Researcher: The target is Gp62, with the sequence MVYRSRMNTPSQLSPFETLCLAVSLCDSQADFARRVGVSPQAASNWIKRDRRAPIEACPFVERAVDDPRVVCETLRPDYQGWVVLRQLMLRGDESLREQKELAG

The starting nanobody, numbered sequentially along its chain, is ELQLVESGGGLVQAGGSLTVSCAASGSTSGILAMGWSRQAPGKERELVAEILIFGVTDYADTVKGRFTISRDNAKNTLYLQMNSLKPEDTAMYYCAAKKVLARVGLRNLYWGQGTQVTVSG

Co-folded model of the target and the binder:
Amino acid sequence: MVYRSRMNTPSQLSPFETLCLAVSLCDSQADFARRVGVSPQAASNWIKRDRRAPIEACPFVERAVDDPRVVCETLRPDYQGWVVLRQLMLRGDESLREQKELAG
Amino acid sequence: ELQLVESGGGLVQAGGSLTVSCAASGSTSGILAMGWSRQAPGKERELVAEILIFGVTDYADTVKGRFTISRDNAKNTLYLQMNSLKPEDTAMYYCAAKKVLARVGLRNLYWGQGTQVTVSG
Repeated sequence: MVYRSRMNTPSQLSPFETLCLAVSLCDSQADFARRVGVSPQAASNWIKRDRRAPIEACPFVERAVDDPRVVCETLRPDYQGWVVLRQLMLRGDESLREQKELAG
Repeated sequence: ELQLVESGGGLVQAGGSLTVSCAASGSTSGILAMGWSRQAPGKERELVAEILIFGVTDYADTVKGRFTISRDNAKNTLYLQMNSLKPEDTAMYYCAAKKVLARVGLRNLYWGQGTQVTVSG
């Protein structure tokens, strides 16, 4: 922390800061929980207790807010399997779009 | 650019109360959180209280129940109400803001110049 500067050198968002940004992009914590598909208590626990989103929730958070700063890799940089999961999520996204088109 | 200016520091007797303020001006968009830290002579700077953009607050254990952080979004002003002050609360109190950058996953941490709070007794 540079104590003599009005502005610190830019830092990468922490997992907690990324989660907070995700919530701020929604209308409320309750709206965030609805978009992600979790209970309000779960979302509250992520913010107040865990200070991060769980790994399994990250793809849903990413999809819910649709912002280049809020992605699995910034929500949980500690998980090293995102490269593999990206390939699986791309295949899953293709299948999901096909299902939506057939349903519409 | 974002500027933070603290005010309201001063001398107060133990058991007394004081409110410090932090006015944010300039480029205030993208502020994710604001907070107060303090540094006493010969000690490390410590986080006192933080308030997130959506209103969730967190406090250092040493001030819980005595200090209240709040923000007036219309005035872009952060407050710290300090009650039941003790001599160990004596410190320079710094306002801080975390501002996210647009389009990239980076943030800057901005500091004010500080306001001195001295608790006698």

Modeller: All structures and effects on binding discussed here come from predicted complexes, and none has been measured.

Researcher: What does G105T+N108G do to the binder's CDR3?

Modeller: Predicted binding is weaker. In the starting design, binder Gly105 forms a backbone hydrogen bond with target Leu13, and binder Asn108 rests against target Met7. The variant cannot be placed reliably on the target, so its contacts are unknown and neither replacement can be singled out. The starting design remains the parent, the one we build on.

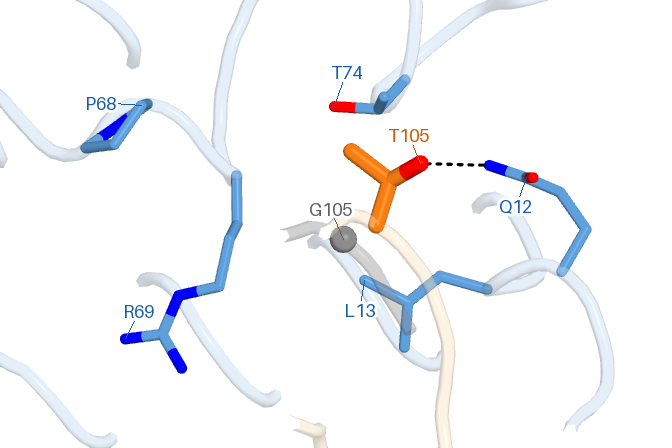
G105T is shown near target Gln12, Leu13 and Arg69, with the old side chain gray, the new one orange and target residues blue. Here and below, any dashes link polar atoms that lie close in one sampled model; a bond that most other predictions lack is treated as absent in the text.

Researcher: What about G105A alone?

Modeller: It is expected to enhance affinity greatly, and becomes the parent. Ala105 keeps the backbone bond to target Leu13 and adds packing against target Leu13 and Arg69. Binder Ala102 also gains a backbone hydrogen bond to that arginine. The added methyl probably fills a small gap, and alanine may steady a loop that glycine leaves flexible.

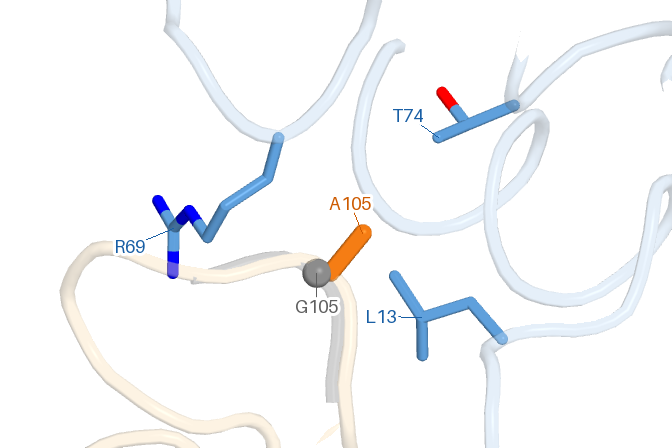
G105A is shown with target Leu13, Arg69 and Thr74.

Researcher: How does R107K fare, further along CDR3?

Modeller: Predicted binding is about the same, so the parent keeps arginine. Both residues bond to the backbone of target Ser11, pack against Leu13 and form a salt bridge with Glu17. Lysine adds some packing and a hydrogen bond to the target's Gln12 backbone, with no evident benefit. One long, positive side chain seems able to substitute for the other.

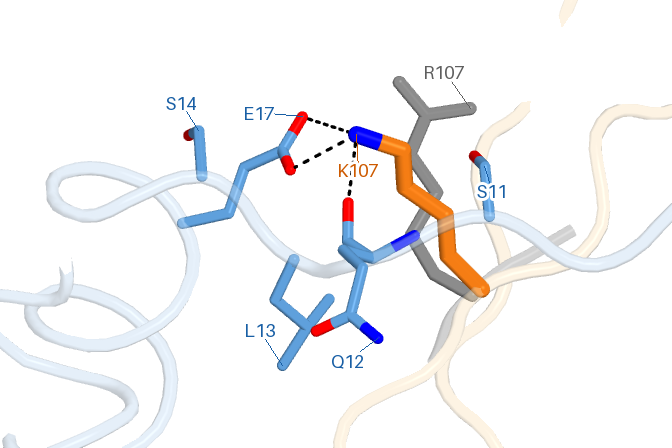
R107K appears beside target Ser11, Gln12, Leu13 and Glu17.

Researcher: And the round with D58T+L109F?

Modeller: That pair is predicted to destabilize the complex severely and is dropped. Asp58 in the binder's CDR2 forms a salt bridge with target Arg51, whereas neutral threonine finds no lasting contact. In CDR3, Leu109 only grazes target Met7 and Asn8, and phenylalanine only grazes Asn8. The lost charge pair is a plausible cause, though this round does not isolate it.

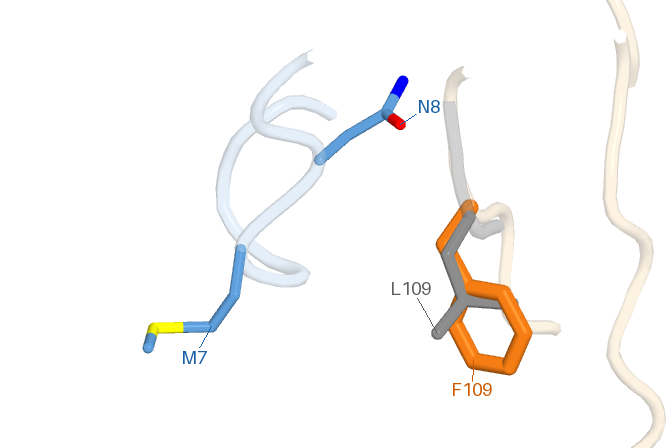
L109F is drawn with target Met7 and Asn8.

Researcher: What happens with R107T?

Modeller: It is expected to reduce affinity, so Arg107 stays. Threonine retains the backbone bond to target Ser11 and the contact with Leu13, and adds a hydrogen bond to Ser11, but the salt bridge to target Glu17 disappears. My inference is that such a short side chain offers too little surface to make up for that loss.

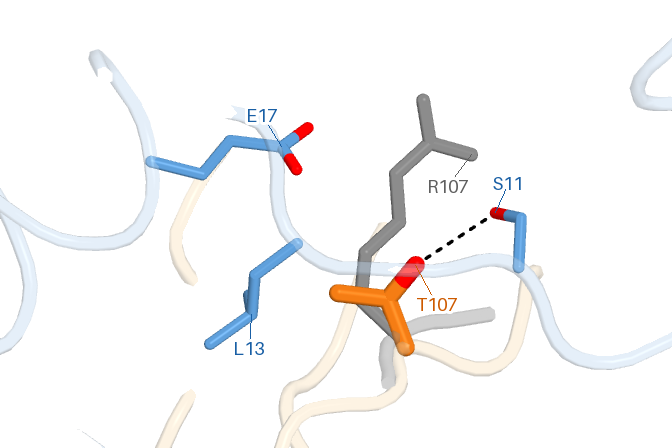
R107T is shown alongside target Ser11, Leu13 and Glu17.

Researcher: What does adding a hydroxyl through F54Y do in CDR2?

Modeller: Predicted binding is weaker, and the parent stands. Binder Phe54 lies on a hydrophobic patch formed by Cys20, Val23 and Ile47 in the target's helices. Tyrosine keeps Val23 and hydrogen bonds to the backbone of target Ser24, but loses Cys20 and Ile47. Nonpolar packing seems to be worth more here than the new polar bond.

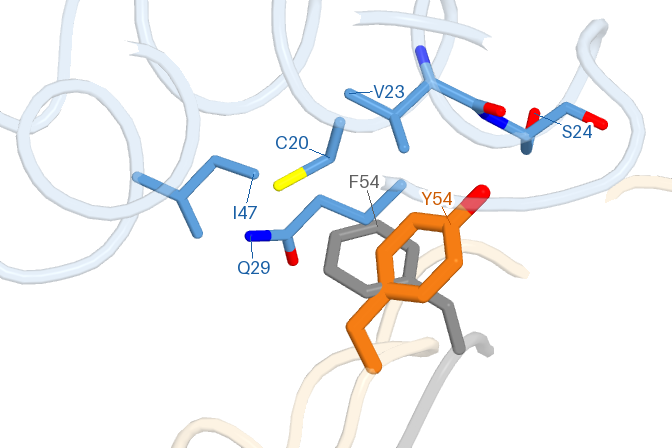
F54Y appears with target Cys20, Val23, Ser24 and Ile47.

Researcher: How about V100Q+Y110Q in CDR3?

Modeller: These replacements are expected to reduce affinity sharply and are not kept. In the parent, Val100 lightly brushes target Leu13, Leu21 and Arg69, while Tyr110 just reaches target Asn8. The variant has no dependable binding arrangement. Such faint contacts do not explain so large a drop, although glutamine may suit the nearby leucines poorly, or either change may disturb the loop's shape.

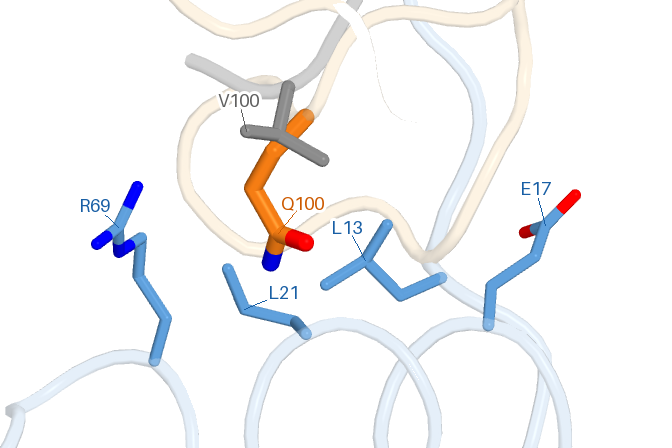
V100Q is laid onto the parent's pose, near target Leu13, Leu21 and Arg69.

Researcher: What comes of L52M+R107Y?

Modeller: The pair is predicted to stabilize the complex and gives us a new parent. In CDR2, Met52 contacts target Phe16 and Cys20, as leucine does. Binder Tyr107 preserves the backbone bond to target Ser11 and lies along Ser11, Gln12 and Leu13, while binder Val100 gains packing against that leucine.

The gain comes despite losing the arginine's salt bridge and bringing binder Glu50 near the similarly charged target Glu17. A broad ring may compensate through packing, and flexible methionine may fit better, but their contributions cannot be separated.

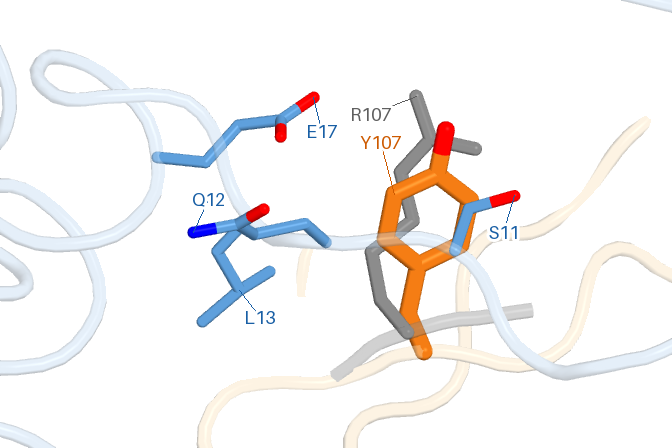
R107Y is drawn beside target Ser11, Gln12, Leu13 and Glu17.

Researcher: What is the outcome of D58E+K98E?

Modeller: Predicted binding is far weaker, so both are discarded. The parent pairs its Asp58 with target Arg51 and its CDR3 Lys98 with target Glu17. No trustworthy placement emerges for the variant. Reversing the charge at binder position 98 probably turns attraction into repulsion, though lengthening the acid at 58 could also contribute.

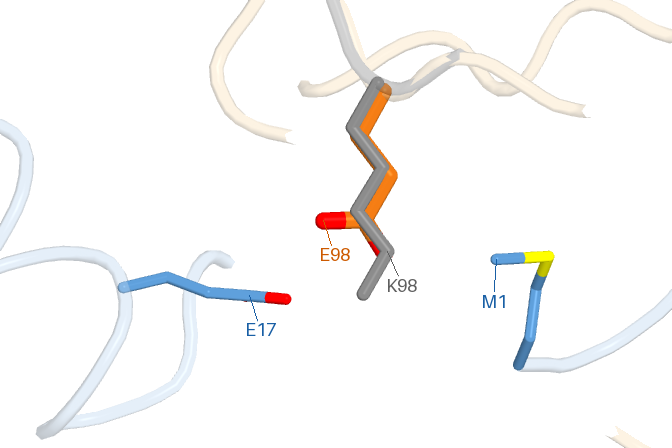
K98E is overlaid on the parent's pose, with target Met1 and Glu17.

Researcher: And L101Y in CDR3?

Modeller: Expected affinity is essentially unchanged, and leucine is retained. Either residue packs against target Pro10 and uses its backbone to hydrogen bond with target Arg69. That bond needs no particular side chain, and the ring finds no additional partner, which may explain the tolerance.

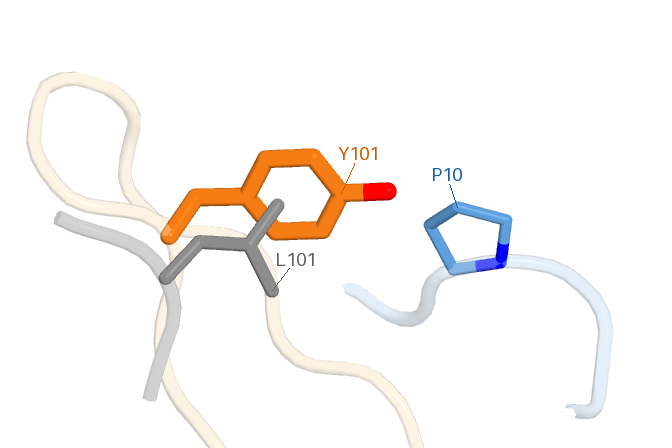
L101Y is shown next to target Pro10.

Researcher: What about its neighbours, with A102W+R103W?

Modeller: They are predicted to destabilize the complex, so the parent is unchanged. Binder position 102 keeps its backbone bond to target Arg69, and position 103 only skims target Pro68 and Arg69 before and after. The contacts do not account for the decline. Adjacent bulky rings might strain the loop while gaining no useful packing.

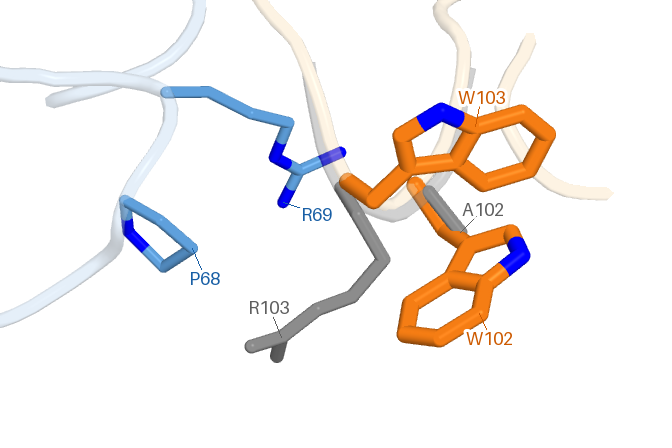
A102W+R103W appears with target Pro68 and Arg69.

Researcher: How does the round with F54I+L106Y turn out?

Modeller: Predicted binding is stronger, and this variant becomes the parent. Binder Ile54 holds the contacts with target Cys20, Val23 and Ile47 and adds Ser24. In CDR3, Tyr106 covers target Pro10, Ser11 and Gln12, just as leucine does. Binder Lys98 loses packing against target Glu17 but keeps the salt bridge. Compact, branched isoleucine may fit the helical surface better than a flat ring, although either replacement could supply the gain.

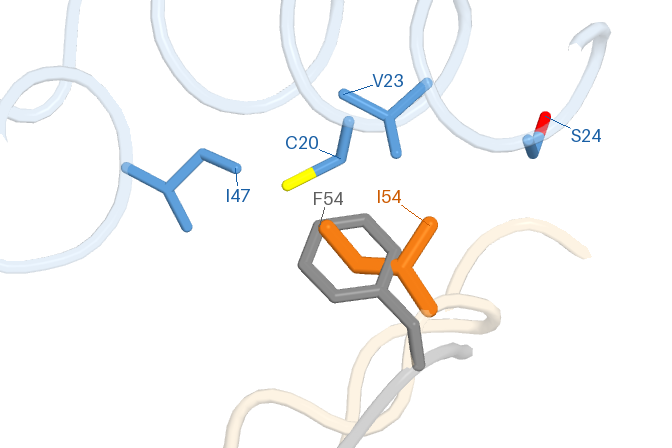
F54I is drawn among target Cys20, Val23, Ser24 and Ile47.

Researcher: What does I54W do at that same site?

Modeller: It is expected to reduce affinity, so isoleucine stays. Tryptophan still touches target Val23 and Ser24 but gives up Cys20 and Ile47, the same partners that tyrosine loses. This suggests that larger rings cannot settle fully into the patch, however much hydrophobic surface they carry.

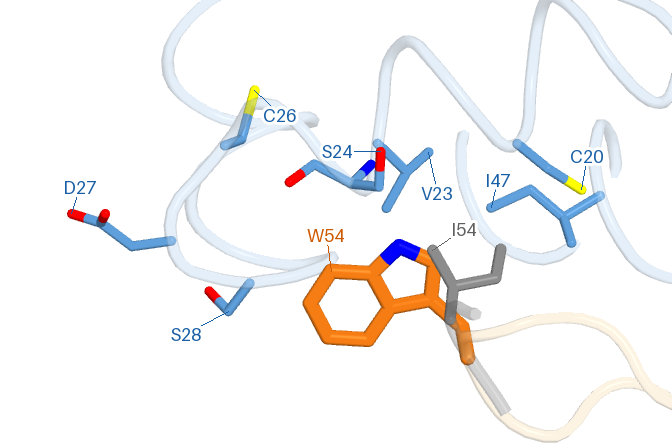
I54W is shown with target Cys20, Val23, Ser24 and Ile47.

Researcher: What about A102P+N108D?

Modeller: Predicted binding hardly moves, and neither is carried forward. Proline, which has no backbone amide hydrogen, loses the bond that binder Ala102 makes to target Arg69. Binder Asn108 only brushes target Asn8, Thr9 and Pro10, whereas aspartate packs against target Arg6. The loss and gain may cancel, or both may be minor.

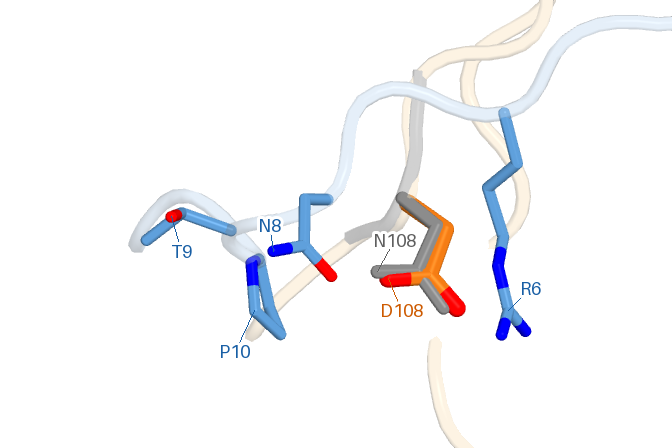
N108D appears near target Arg6, Asn8, Thr9 and Pro10.

Researcher: And I54F+L109Y?

Modeller: This combination is predicted to destabilize the complex and is set aside. Back at binder position 54, phenylalanine contacts target Val23 and Ser24 but lacks isoleucine's hold on Cys20 and Ile47. Binder Leu109 has no consistent partner, and tyrosine there merely grazes target Arg6 and Met7. Elsewhere, binder Trp111 gains contact with target Arg6, and binder Glu50 is no longer close to target Glu17. Poorer packing at 54 may outweigh those changes, but L109Y could share the responsibility.

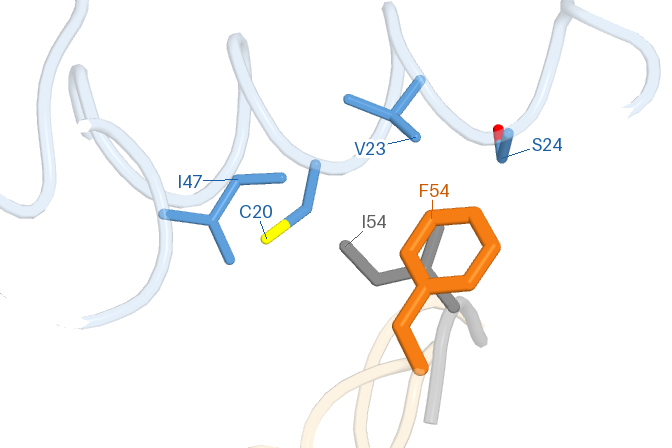
I54F is drawn against target Cys20, Val23, Ser24 and Ile47.

Researcher: What follows from V100I+N108H?

Modeller: The complex is predicted to be about as stable as before, so we keep the parent. Binder Val100 contacts target Leu13 and Leu21, while isoleucine keeps only Leu21. Binder His108 packs against target Pro10, which asparagine scarcely reaches. Binder Trp111 also gains target Tyr3, and binder Leu32 loses target Cys20. Contacts appear to be traded with no net benefit.

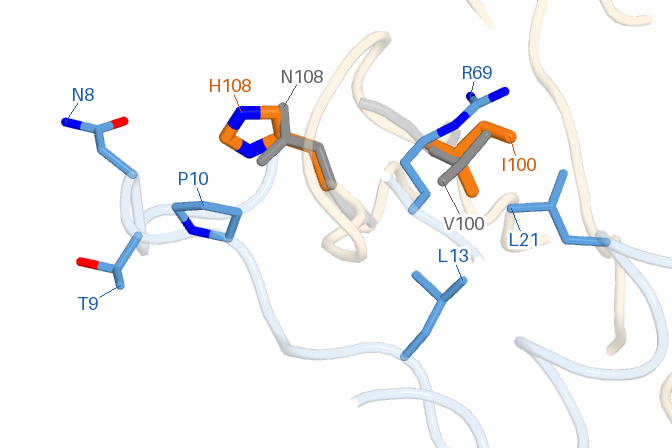
V100I+N108H is shown with target Pro10, Leu13 and Leu21.

Researcher: How does A105W fare?

Modeller: Predicted binding is weaker, and alanine is kept. Tryptophan maintains the backbone bond to target Leu13 and the contacts with Arg69 and Thr74, and also reaches target Gln12 and Val71. However, both it and binder Val100 lose packing against target Leu13. The large ring probably crowds a space that suits a methyl group.

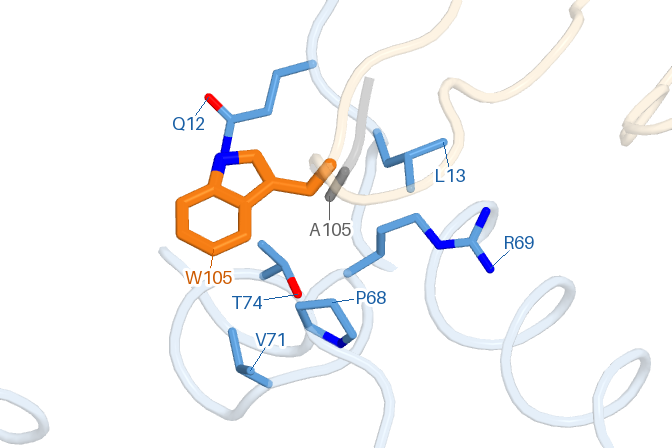
A105W appears among target Gln12, Leu13, Arg69, Val71 and Thr74.

Researcher: Which design ranks highest overall?

Modeller: The one carrying L52M+F54I+G105A+L106Y+R107Y, whose predicted binding is far stronger than the starting design's and whose interface is modelled with confidence. Its sequence is ELQLVESGGGLVQAGGSLTVSCAASGSTSGILAMGWSRQAPGKERELVAEIMIIGVTDYADTVKGRFTISRDNAKNTLYLQMNSLKPEDTAMYYCAAKKVLARVAYYNLYWGQGTQVTVSG

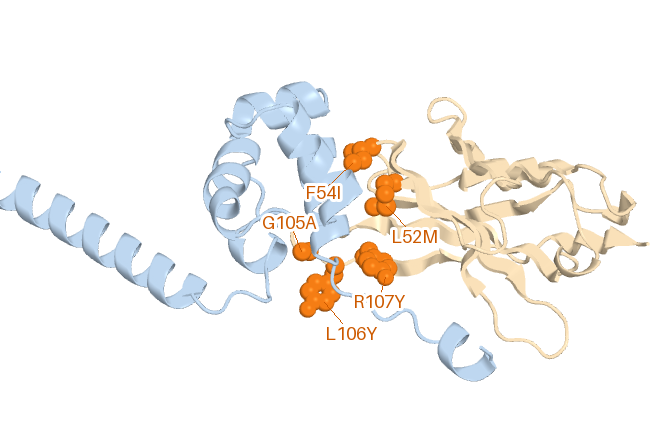
The whole final complex is shown with the target pale blue, the binder pale orange and the side chains that differ from the start as orange spheres.

Researcher: So what does this target want from a binder?

Modeller: The predictions favor a CDR3 anchored by backbone hydrogen bonds, from binder positions 105 and 107 to target Leu13 and Ser11, and from 101 and 102 to target Arg69. Alanine at binder position 105 is the clearest individual gain. Tyrosines at 106 and 107 cover the target loop from Pro10 to Leu13, though each arrives with another replacement. Arginine or lysine also serves at 107.

Against the target's helices, they favor hydrophobic side chains of moderate size: binder Leu32, Met52, Ile54 and Val100. Binder Lys98 supplies a positive partner for target Glu17, and Asp58 seems worth preserving, although the evidence for both comes from paired changes.

The predictions argue against tyrosine or tryptophan at binder position 54, tryptophan at 105 and threonine at 107. Less directly, they disfavor an acid at 98, glutamines at 100 and 110 together, and adjacent tryptophans at 102 and 103.